Interviewer: The surface this minibinder covers on a bacterial carbonic anhydrase takes in the edge of a beta sheet, a neighbouring helical face and a loop with hydrophobic side chains.

The target sequence is: MSHICQALVFRCIDFRLRPGERSDLLAGVGYPGDSYDLVSLAGSAKDILSDQPGEVAMIKKQISISLRLHQIKEVIILLHDNCGAYAIADAEAERQKQVADLAKIKEIINQEFPSLGVKSFIIQGTATGNLSLVPIS

The 67-residue starting binder is: NNKDDVVKIALFERGGEYFAYVLLKDGSLEPGKLTKELYDKAASARSPEEYIDEILAAFEKYAEENR

Co-folded model of the target and the binder:
Amino acid sequence: MSHICQALVFRCIDFRLRPGERSDLLAGVGYPGDSYDLVSLAGSAKDILSDQPGEVAMIKKQISISLRLHQIKEVIILLHDNCGAYAIADAEAERQKQVADLAKIKEIINQEFPSLGVKSFIIQGTATGNLSLVPIS
Amino acid sequence: NNKDDVVKIALFERGGEYFAYVLLKDGSLEPGKLTKELYDKAASARSPEEYIDEILAAFEKYAEENR
């Protein structure tokens, strides 16, 4: 009971997404600072799409742990613009790839963890520091 | 574990505690508990690999304390 969290959040390890600043963003969409477990990794949850089993396992293991230990109800996936893990110079092409990836990630999570909801956002303004969330789910 | 074997570093916050997982070239995942100070440094660095030596030392200390 004392170990219940609302969600597990995946975000990119990019230093421009400093923990304090991204906490304000998530609170604004219903996830106050202590309501979630947090994973920071290059490309957020993108590696669930990897052809390298260890990279896939890293993502799935974290979901399993938070579900088991903290009874999470949702997985939240935060991608961001200007992302080094995507390495796509054209912002529109990056956005299109990210939206497509989020759909695939959601499908995999829904199949493997059917009790969990999945919500997705893209953080905009990474290069300027004026961060905002765009819902994609 | 040698820092040359590290493929990826992931940082975690769970229940007011701070951890890292290190994915190694052989596919294994090595967990370790971090101090909040080290976690904050790694999360704010241009790359968490800048703190890989400190992270691995924290893993060794954690393993010794839980032996």
């Amino acid at each position: 009971m004392s170990h219940i969290c609302q969600a597990l959040v995946f975000r990119c390890i990019d230093f421009r997404l400093r923990p304090g600043e991204r906490s304000d963003l998530l609170a604004g969409v219903g996830y106050p600072g202590d309501s979630y477990d947090l994973v920071s990794l290059a490309g957020s949850a993108k590696d669930i799409l990897s052809d390298q089993p260890g990279e896939v396992a890293m993502i799935k293991k974290q979901i399993s742990i938070s579900l088991r230990l903290h009874q999470i109800k949702e997985v939240i996936i935060l991608l961001h613009d200007n992302c080094g893990a995507y390495a796509i110079a054209d912002a529109e092409a990056e956005r299109q790839k990210q939206v497509a990836d989020l759909a695939k990630i959601k499908e995999i999570i829904n199949q493997e963890f059917p009790s969990l909801g999945v919500k997705s956002f893209i953080i905009q303004g990474t290069a300027t520091g004026n961060l905002s969330l765009v819902p994609i789910s | 574990n040698n820092k040359d074997d590290v493929v990826k570093i992931a940082l975690f916050e769970r229940g007011g505690e701070y951890f890292a997982y290190v994915l190694l070239k052989d596919g294994s995942l090595e967990p370790g508990k971090l101090t909040k100070e080290l976690y904050d440094k790694a999360a704010s660095a241009r790359s968490p690999e800048e703190y890989i030596d400190e992270i691995l030392a924290a893993f060794e200390k954690y393993a010794e304390e839980n032996r």

How do the two fit together?

Designer: Nothing here is measured: the structures and all effects on binding are computed predictions. The binder's first strand pairs with the target's sheet, through backbone hydrogen bonds from binder Leu11 and Glu13 to target Ser40 and Leu38. On that strand, Lys8 forms salt bridges with target Asp47 and Glu55, and Arg14 forms one with target Asp37. Binder Tyr21, Leu23 and Leu29 lie against the helical face, while binder Arg46 and Pro48 meet the target's loop residues Phe15 and Ile13.

Interviewer: Does Phe59→Ile, in the binder's second helix, strengthen its hold on the target?

Designer: Yes, it is predicted to strengthen binding, and this variant becomes the running best. Neither phenylalanine nor isoleucine keeps a lasting contact with the target, so the interface contacts don't explain the gain.

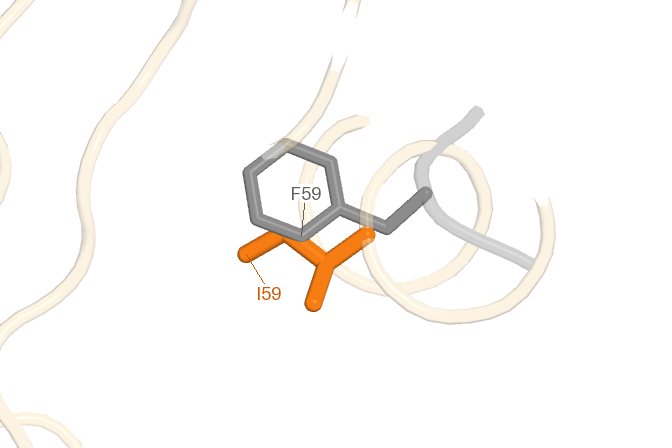
Binder Phe59→Ile is shown with the old side chain gray and the new one orange; target residues are blue in close-ups, though none is near enough to appear here. Here and below, any dashes link polar atoms that lie close in one sampled model; the text counts only contacts that most of the models share.

Interviewer: How would Arg46→His, in a binder loop, change the interaction?

Designer: It likely wouldn't change predicted binding, so the running best keeps arginine. Both side chains rest against target Phe15. Each has a flat group that can lie against an aromatic ring, which may be why one can stand in for the other.

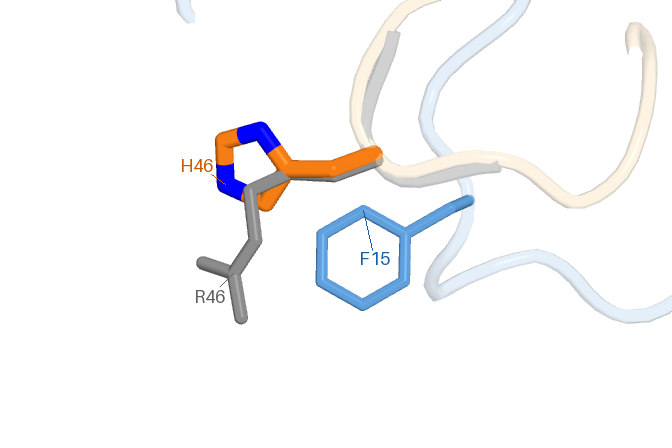
Binder Arg46→His is shown beside target Phe15.

Interviewer: Consider Lys8→Tyr, on the binder's first strand. Does it raise, lower or preserve binding?

Designer: It lowers predicted binding sharply, and lysine stays. Tyrosine lies against target Leu41, Glu55 and Met58 and hydrogen-bonds to Asp47, but the salt bridges to Asp47 and Glu55 are gone. The likely lesson is that these acidic residues need a positive partner, and the added packing of a neutral ring cannot make up for losing it.

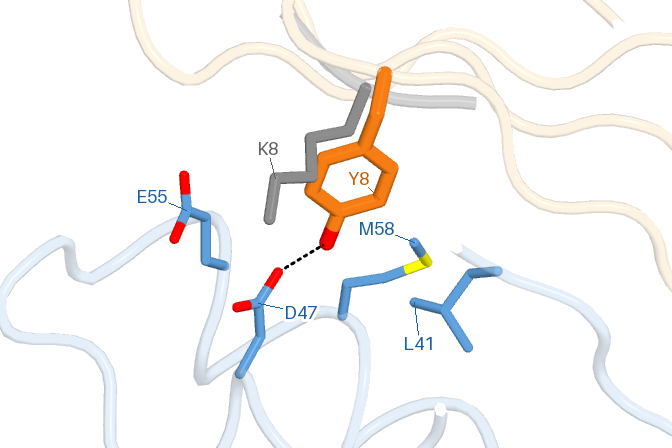
Binder Lys8→Tyr is shown with target Leu41, Asp47, Glu55 and Met58.

Interviewer: What's the effect of Tyr39→Arg, in the binder's first helix?

Designer: Negative, by the prediction, so it is dropped. Tyrosine only grazes target Leu38 and Ser40, and arginine finds no stable partner on the target. Binder Pro48 also loses its contact with target Ile13. That suggests the tyrosine helps position this part of the binder, despite its small direct share of the interface.

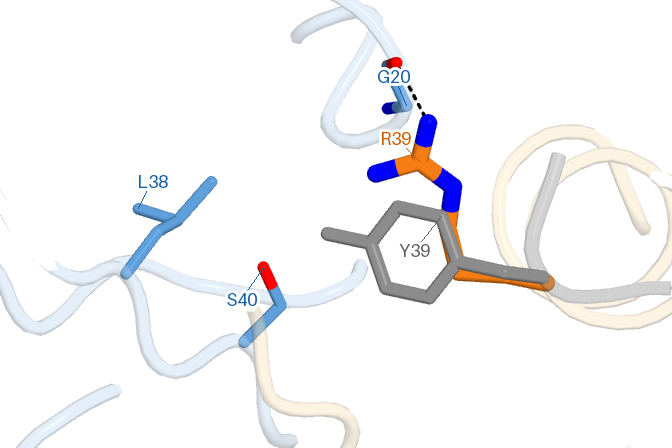
Binder Tyr39→Arg is shown with target Gly20, Leu38 and Ser40.

Interviewer: Does Ala45→Gly, in a binder loop, tighten the hold?

Designer: No, modelled binding stays roughly where it was, and alanine is kept. Either residue just brushes target Phe15, so the methyl group appears to contribute little.

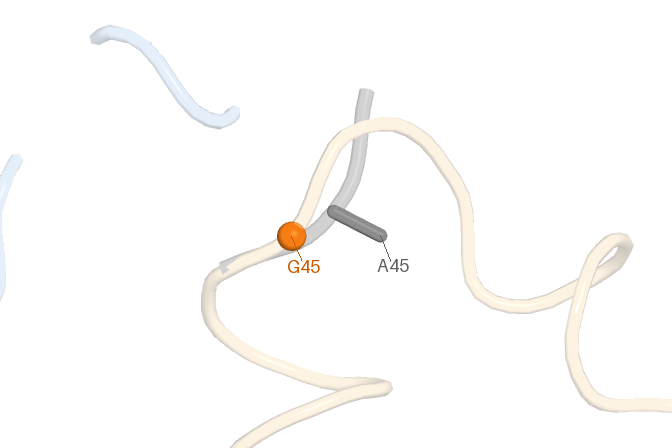
Binder Ala45→Gly is shown with no target residue near enough to draw.

Interviewer: How would Arg14→Gln, on the binder's first strand, alter the interaction?

Designer: It would leave predicted binding about the same, so the running best stands. Arginine lies against target Asp37, Ile65 and His70, with a salt bridge to Asp37 and hydrogen bonds to Gln62 and Ser66. Glutamine keeps only the packing against Asp37 and His70, and adds a hydrogen bond to His70. Nearby, binder Phe12 trades target Gln62 for Asp37, binder Tyr21 trades target Lys61 for Ile65, and binder Leu29 picks up Lys61. These adjustments may offset the lost polar network.

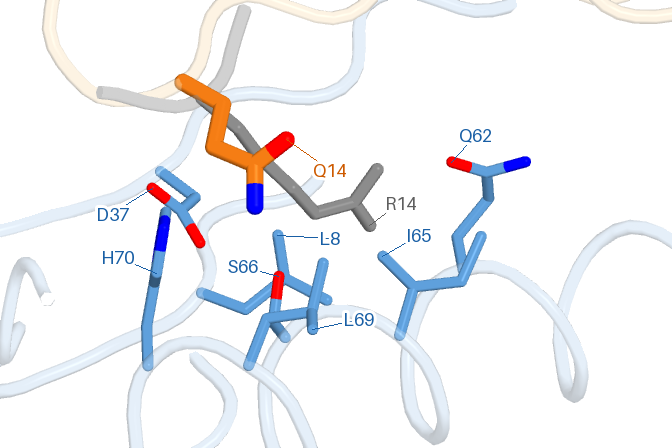
Binder Arg14→Gln is shown among target residues including Asp37, Gln62, Ile65, Ser66 and His70.

Interviewer: Take Gly15→Gln, in the binder loop just after that strand. Is binding raised, lowered or preserved?

Designer: Preserved, in the model, and glycine stays. Glycine hardly reaches target Asp37 and His70, whereas glutamine meets target His3, Cys5 and His70 and hydrogen-bonds to His3. Those new contacts may only just repay the cost of fixing a flexible polar side chain in place.

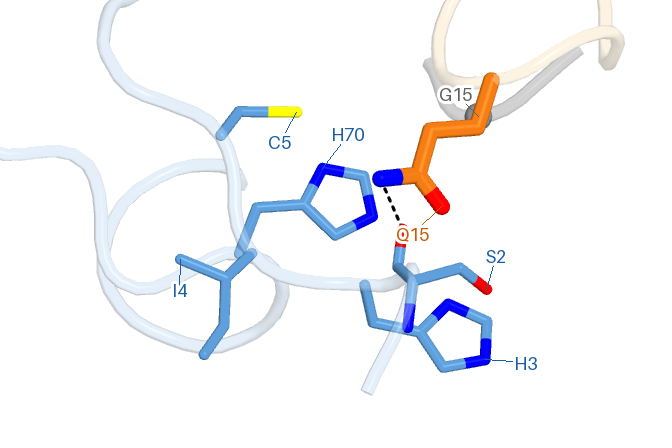
Binder Gly15→Gln is shown with target Ser2, His3, Ile4, Cys5 and His70.

Interviewer: What's the effect of Leu23→Val, on the binder's second strand?

Designer: Negative for predicted binding, so leucine remains. Leucine sits against Gly54 and Glu55 in the target's helix, while valine only skims Glu55. Glycine has no side chain to meet the binder halfway, so the shorter valine probably cannot span the gap.

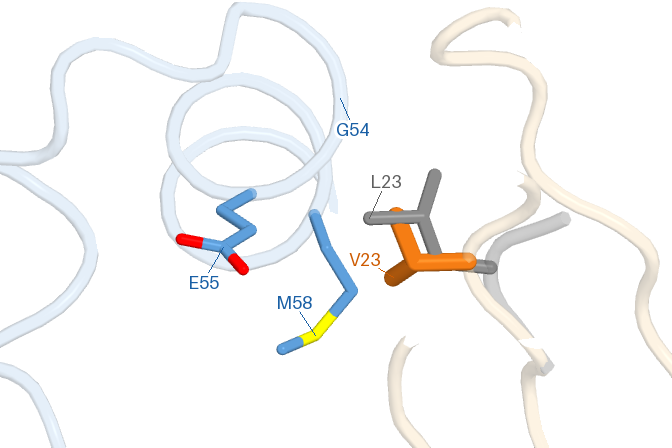
Binder Leu23→Val is shown with target Gly54, Glu55 and Met58.

Interviewer: Does Ala10→Val, on the binder's first strand, strengthen its grip?

Designer: No, computed binding is about level, and the replacement is not carried forward. Alanine touches target Leu41, and valine reaches both Leu41 and Met58. This hydrophobic spot seems to accept a slightly larger nonpolar group without rewarding it.

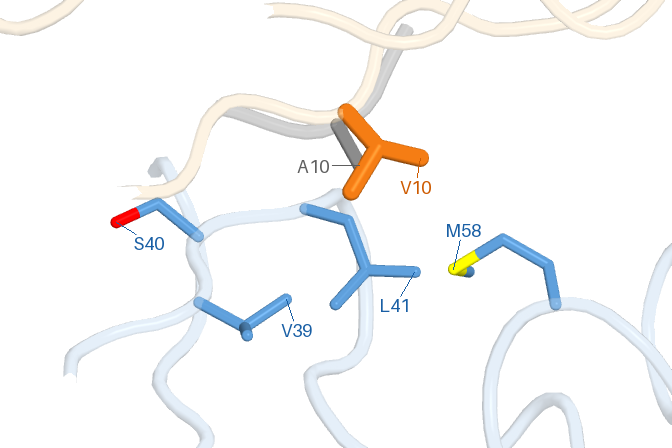
Binder Ala10→Val is shown with target Val39, Ser40, Leu41 and Met58.

Interviewer: How would Glu13→Lys, on the same strand, change things?

Designer: It isn't expected to change binding much, and glutamate stays. The side chain's contact with target Leu38 goes, but the backbone hydrogen bond to Leu38 survives, and binder Tyr39 gains a contact with target Gly20. Tolerance of a charge reversal suggests that this position works mainly through its backbone.

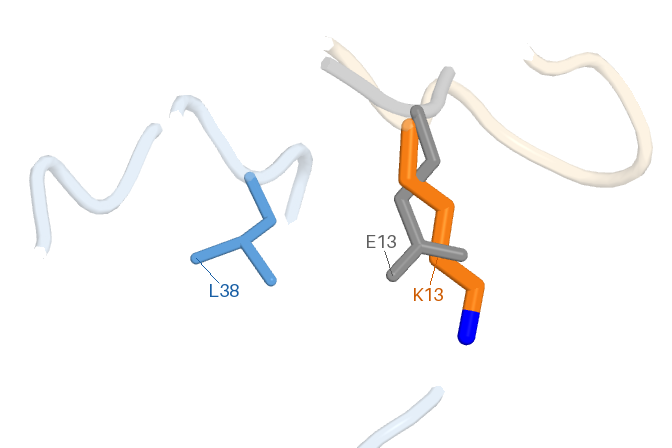
Binder Glu13→Lys is shown beside target Leu38.

Interviewer: Consider Val7→Met, earlier on that strand. Does it raise, lower or preserve binding?

Designer: It preserves predicted binding, leaving the running best as it is. Valine has only a glancing contact with target Glu55, and methionine makes no lasting contact, so there seems little to gain or lose.

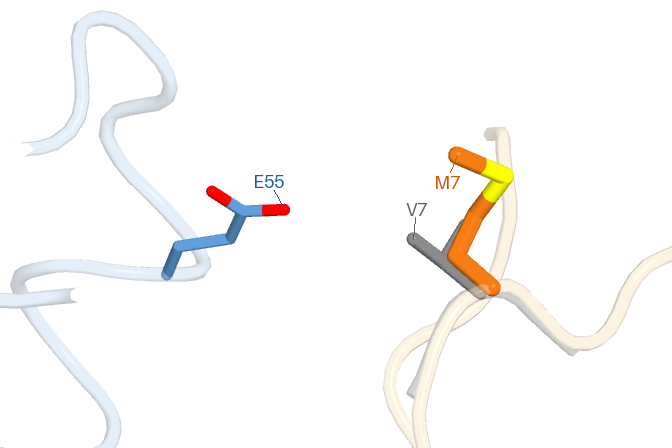
Binder Val7→Met is shown beside target Glu55.

Interviewer: What does the binder replacement Ala10→His do for binding?

Designer: Negative, the model predicts, and alanine is retained. Instead of resting on target Leu41, histidine hydrogen-bonds to target Asp47 and Glu55 and presses against Glu55 and Met58. The whole binder shifts. Its Lys8 loses the salt bridge to Asp47, and its Leu11 and Glu13 lose their original backbone hydrogen bonds. Glu13 now pairs with target Ser40 and forms a salt bridge with target Arg18, while binder Phe12 meets Leu41. Since valine is tolerated here, histidine is probably too bulky or too polar to fit without disturbing the strand pairing.

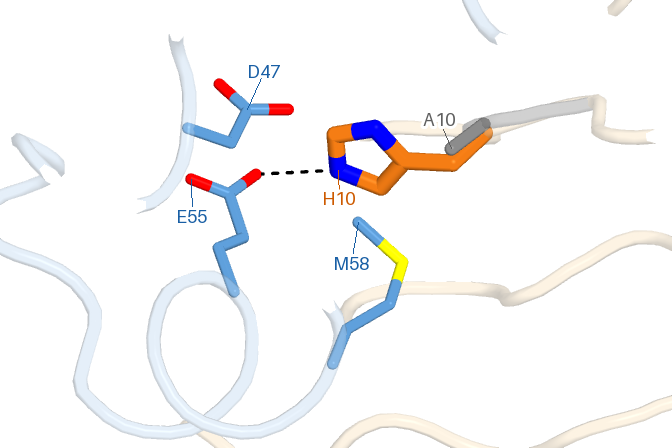
Binder Ala10→His is shown with target Asp47, Glu55 and Met58, with the old binder laid onto the new pose.

Interviewer: Does Ala43→Ile, in the binder's first helix, strengthen how it holds the target?

Designer: Yes, predicted binding is stronger, and the replacement joins Phe59→Ile in the running best. Alanine scarcely reaches target Arg11 and Ile13, whereas isoleucine settles against Ile13. The larger side chain plausibly buries more of that hydrophobic loop residue.

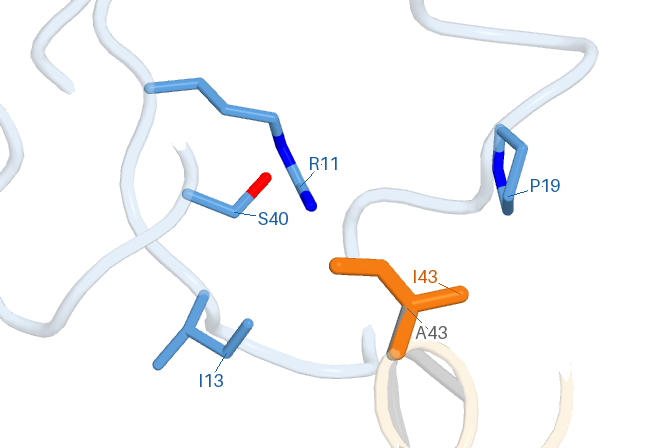
Binder Ala43→Ile is shown with target Arg11, Ile13, Pro19 and Ser40.

Interviewer: How would Arg46→Lys, in the binder loop after that helix, affect the interaction?

Designer: It likely wouldn't move computed binding, so arginine stays. Lysine leans on target Phe15, as arginine does and as histidine does in the earlier trial. A flat group therefore seems unnecessary, and lysine's carbon chain appears to cover the ring well enough.

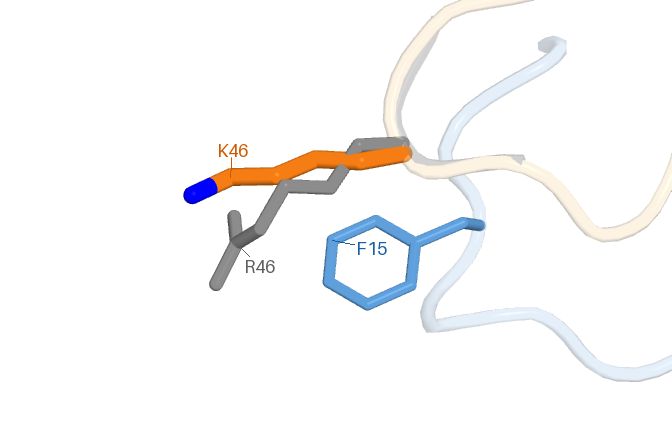
Binder Arg46→Lys is shown beside target Phe15.

Interviewer: Consider Tyr21→Met, on the binder's second strand. Does binding rise, fall or hold?

Designer: Predicted binding rises by a large margin, and methionine enters the running best. Going into this trial, tyrosine rests on target Lys61. Methionine keeps that contact and adds target Met58. Binder Lys8 also gains packing against target Glu55, and binder Leu29 against Lys61. A flexible nonpolar chain may fit the helical face better than a rigid ring, letting its neighbours settle too.

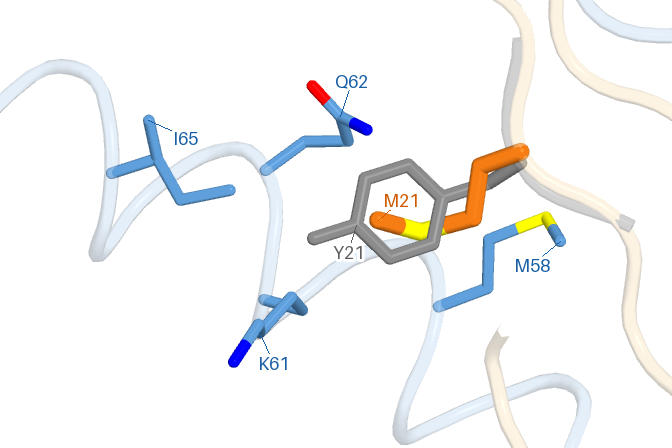
Binder Tyr21→Met is shown with target Met58, Lys61, Gln62 and Ile65.

Interviewer: What's the effect of Ala45→Ser, back in the binder loop?

Designer: Neutral, as modelled, and it isn't kept. Serine, like alanine and glycine, makes only faint contact with target Phe15. These small residues appear interchangeable here.

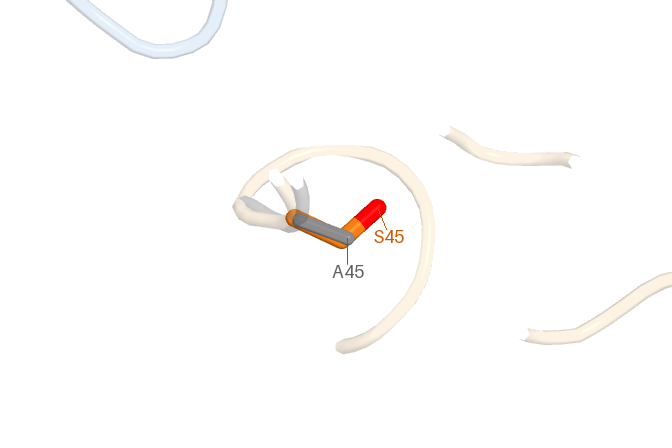
Binder Ala45→Ser is shown with no target residue close enough to appear.

Interviewer: Does Leu23→Pro, on the binder's second strand, strengthen its hold?

Designer: No, predicted binding gets weaker, and leucine stays. Proline keeps the contact with target Gly54 but loses Glu55. Binder Met21 loses target Lys61, while binder Lys8 moves its packing from target Glu55 to Asp47 and gains a salt bridge to Glu55. As with valine, short reach is a likely cause, and proline may also distort the strand because it lacks a backbone amide hydrogen.

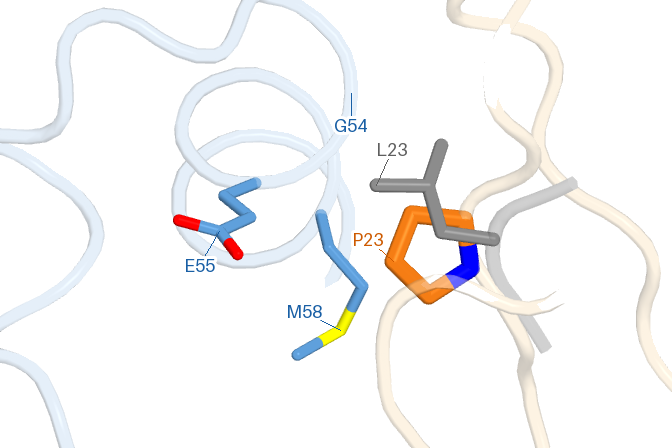
Binder Leu23→Pro is shown with target Gly54, Glu55 and Met58.

Interviewer: Which design ranks best overall?

Designer: The one carrying Tyr21→Met + Ala43→Ile + Phe59→Ile. It is predicted to bind far better than the start, and its interface is modelled with confidence.

Its sequence is: NNKDDVVKIALFERGGEYFAMVLLKDGSLEPGKLTKELYDKAISARSPEEYIDEILAAIEKYAEENR

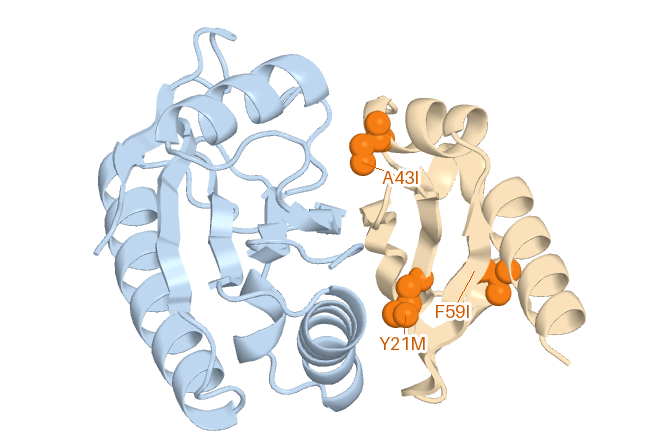
The whole final complex is shown with the target pale blue, the binder pale orange, and binder Met21, Ile43 and Ile59 as orange spheres.

Interviewer: So what does this target want from a binder?

Designer: The predictions favor a strand paired with target Leu38 and Ser40 through the backbone of binder positions 13 and 11. Along it, they favor a positive lysine at position 8 facing target Asp47 and Glu55, and a small nonpolar residue at position 10 against target Leu41. Binder Phe12 covers target Val39, though no trial varies it.

Against the target's helix, they favor flexible, nonpolar methionine at binder position 21 and leucine's reach at 23, with Leu29 alongside. Isoleucine is preferred at binder position 43, against target Ile13, and at 59, for reasons the contacts don't show. Binder positions 7, 13, 14, 15, 45 and 46 tolerate the replacements tried.

The changes to avoid in the binder are a neutral aromatic at 8, histidine at 10, valine or proline at 23, and arginine in place of Tyr39. Extra contacts alone are a poor guide: the predictions favor closer hydrophobic packing that leaves the strand pairing and the charge of binder Lys8 intact.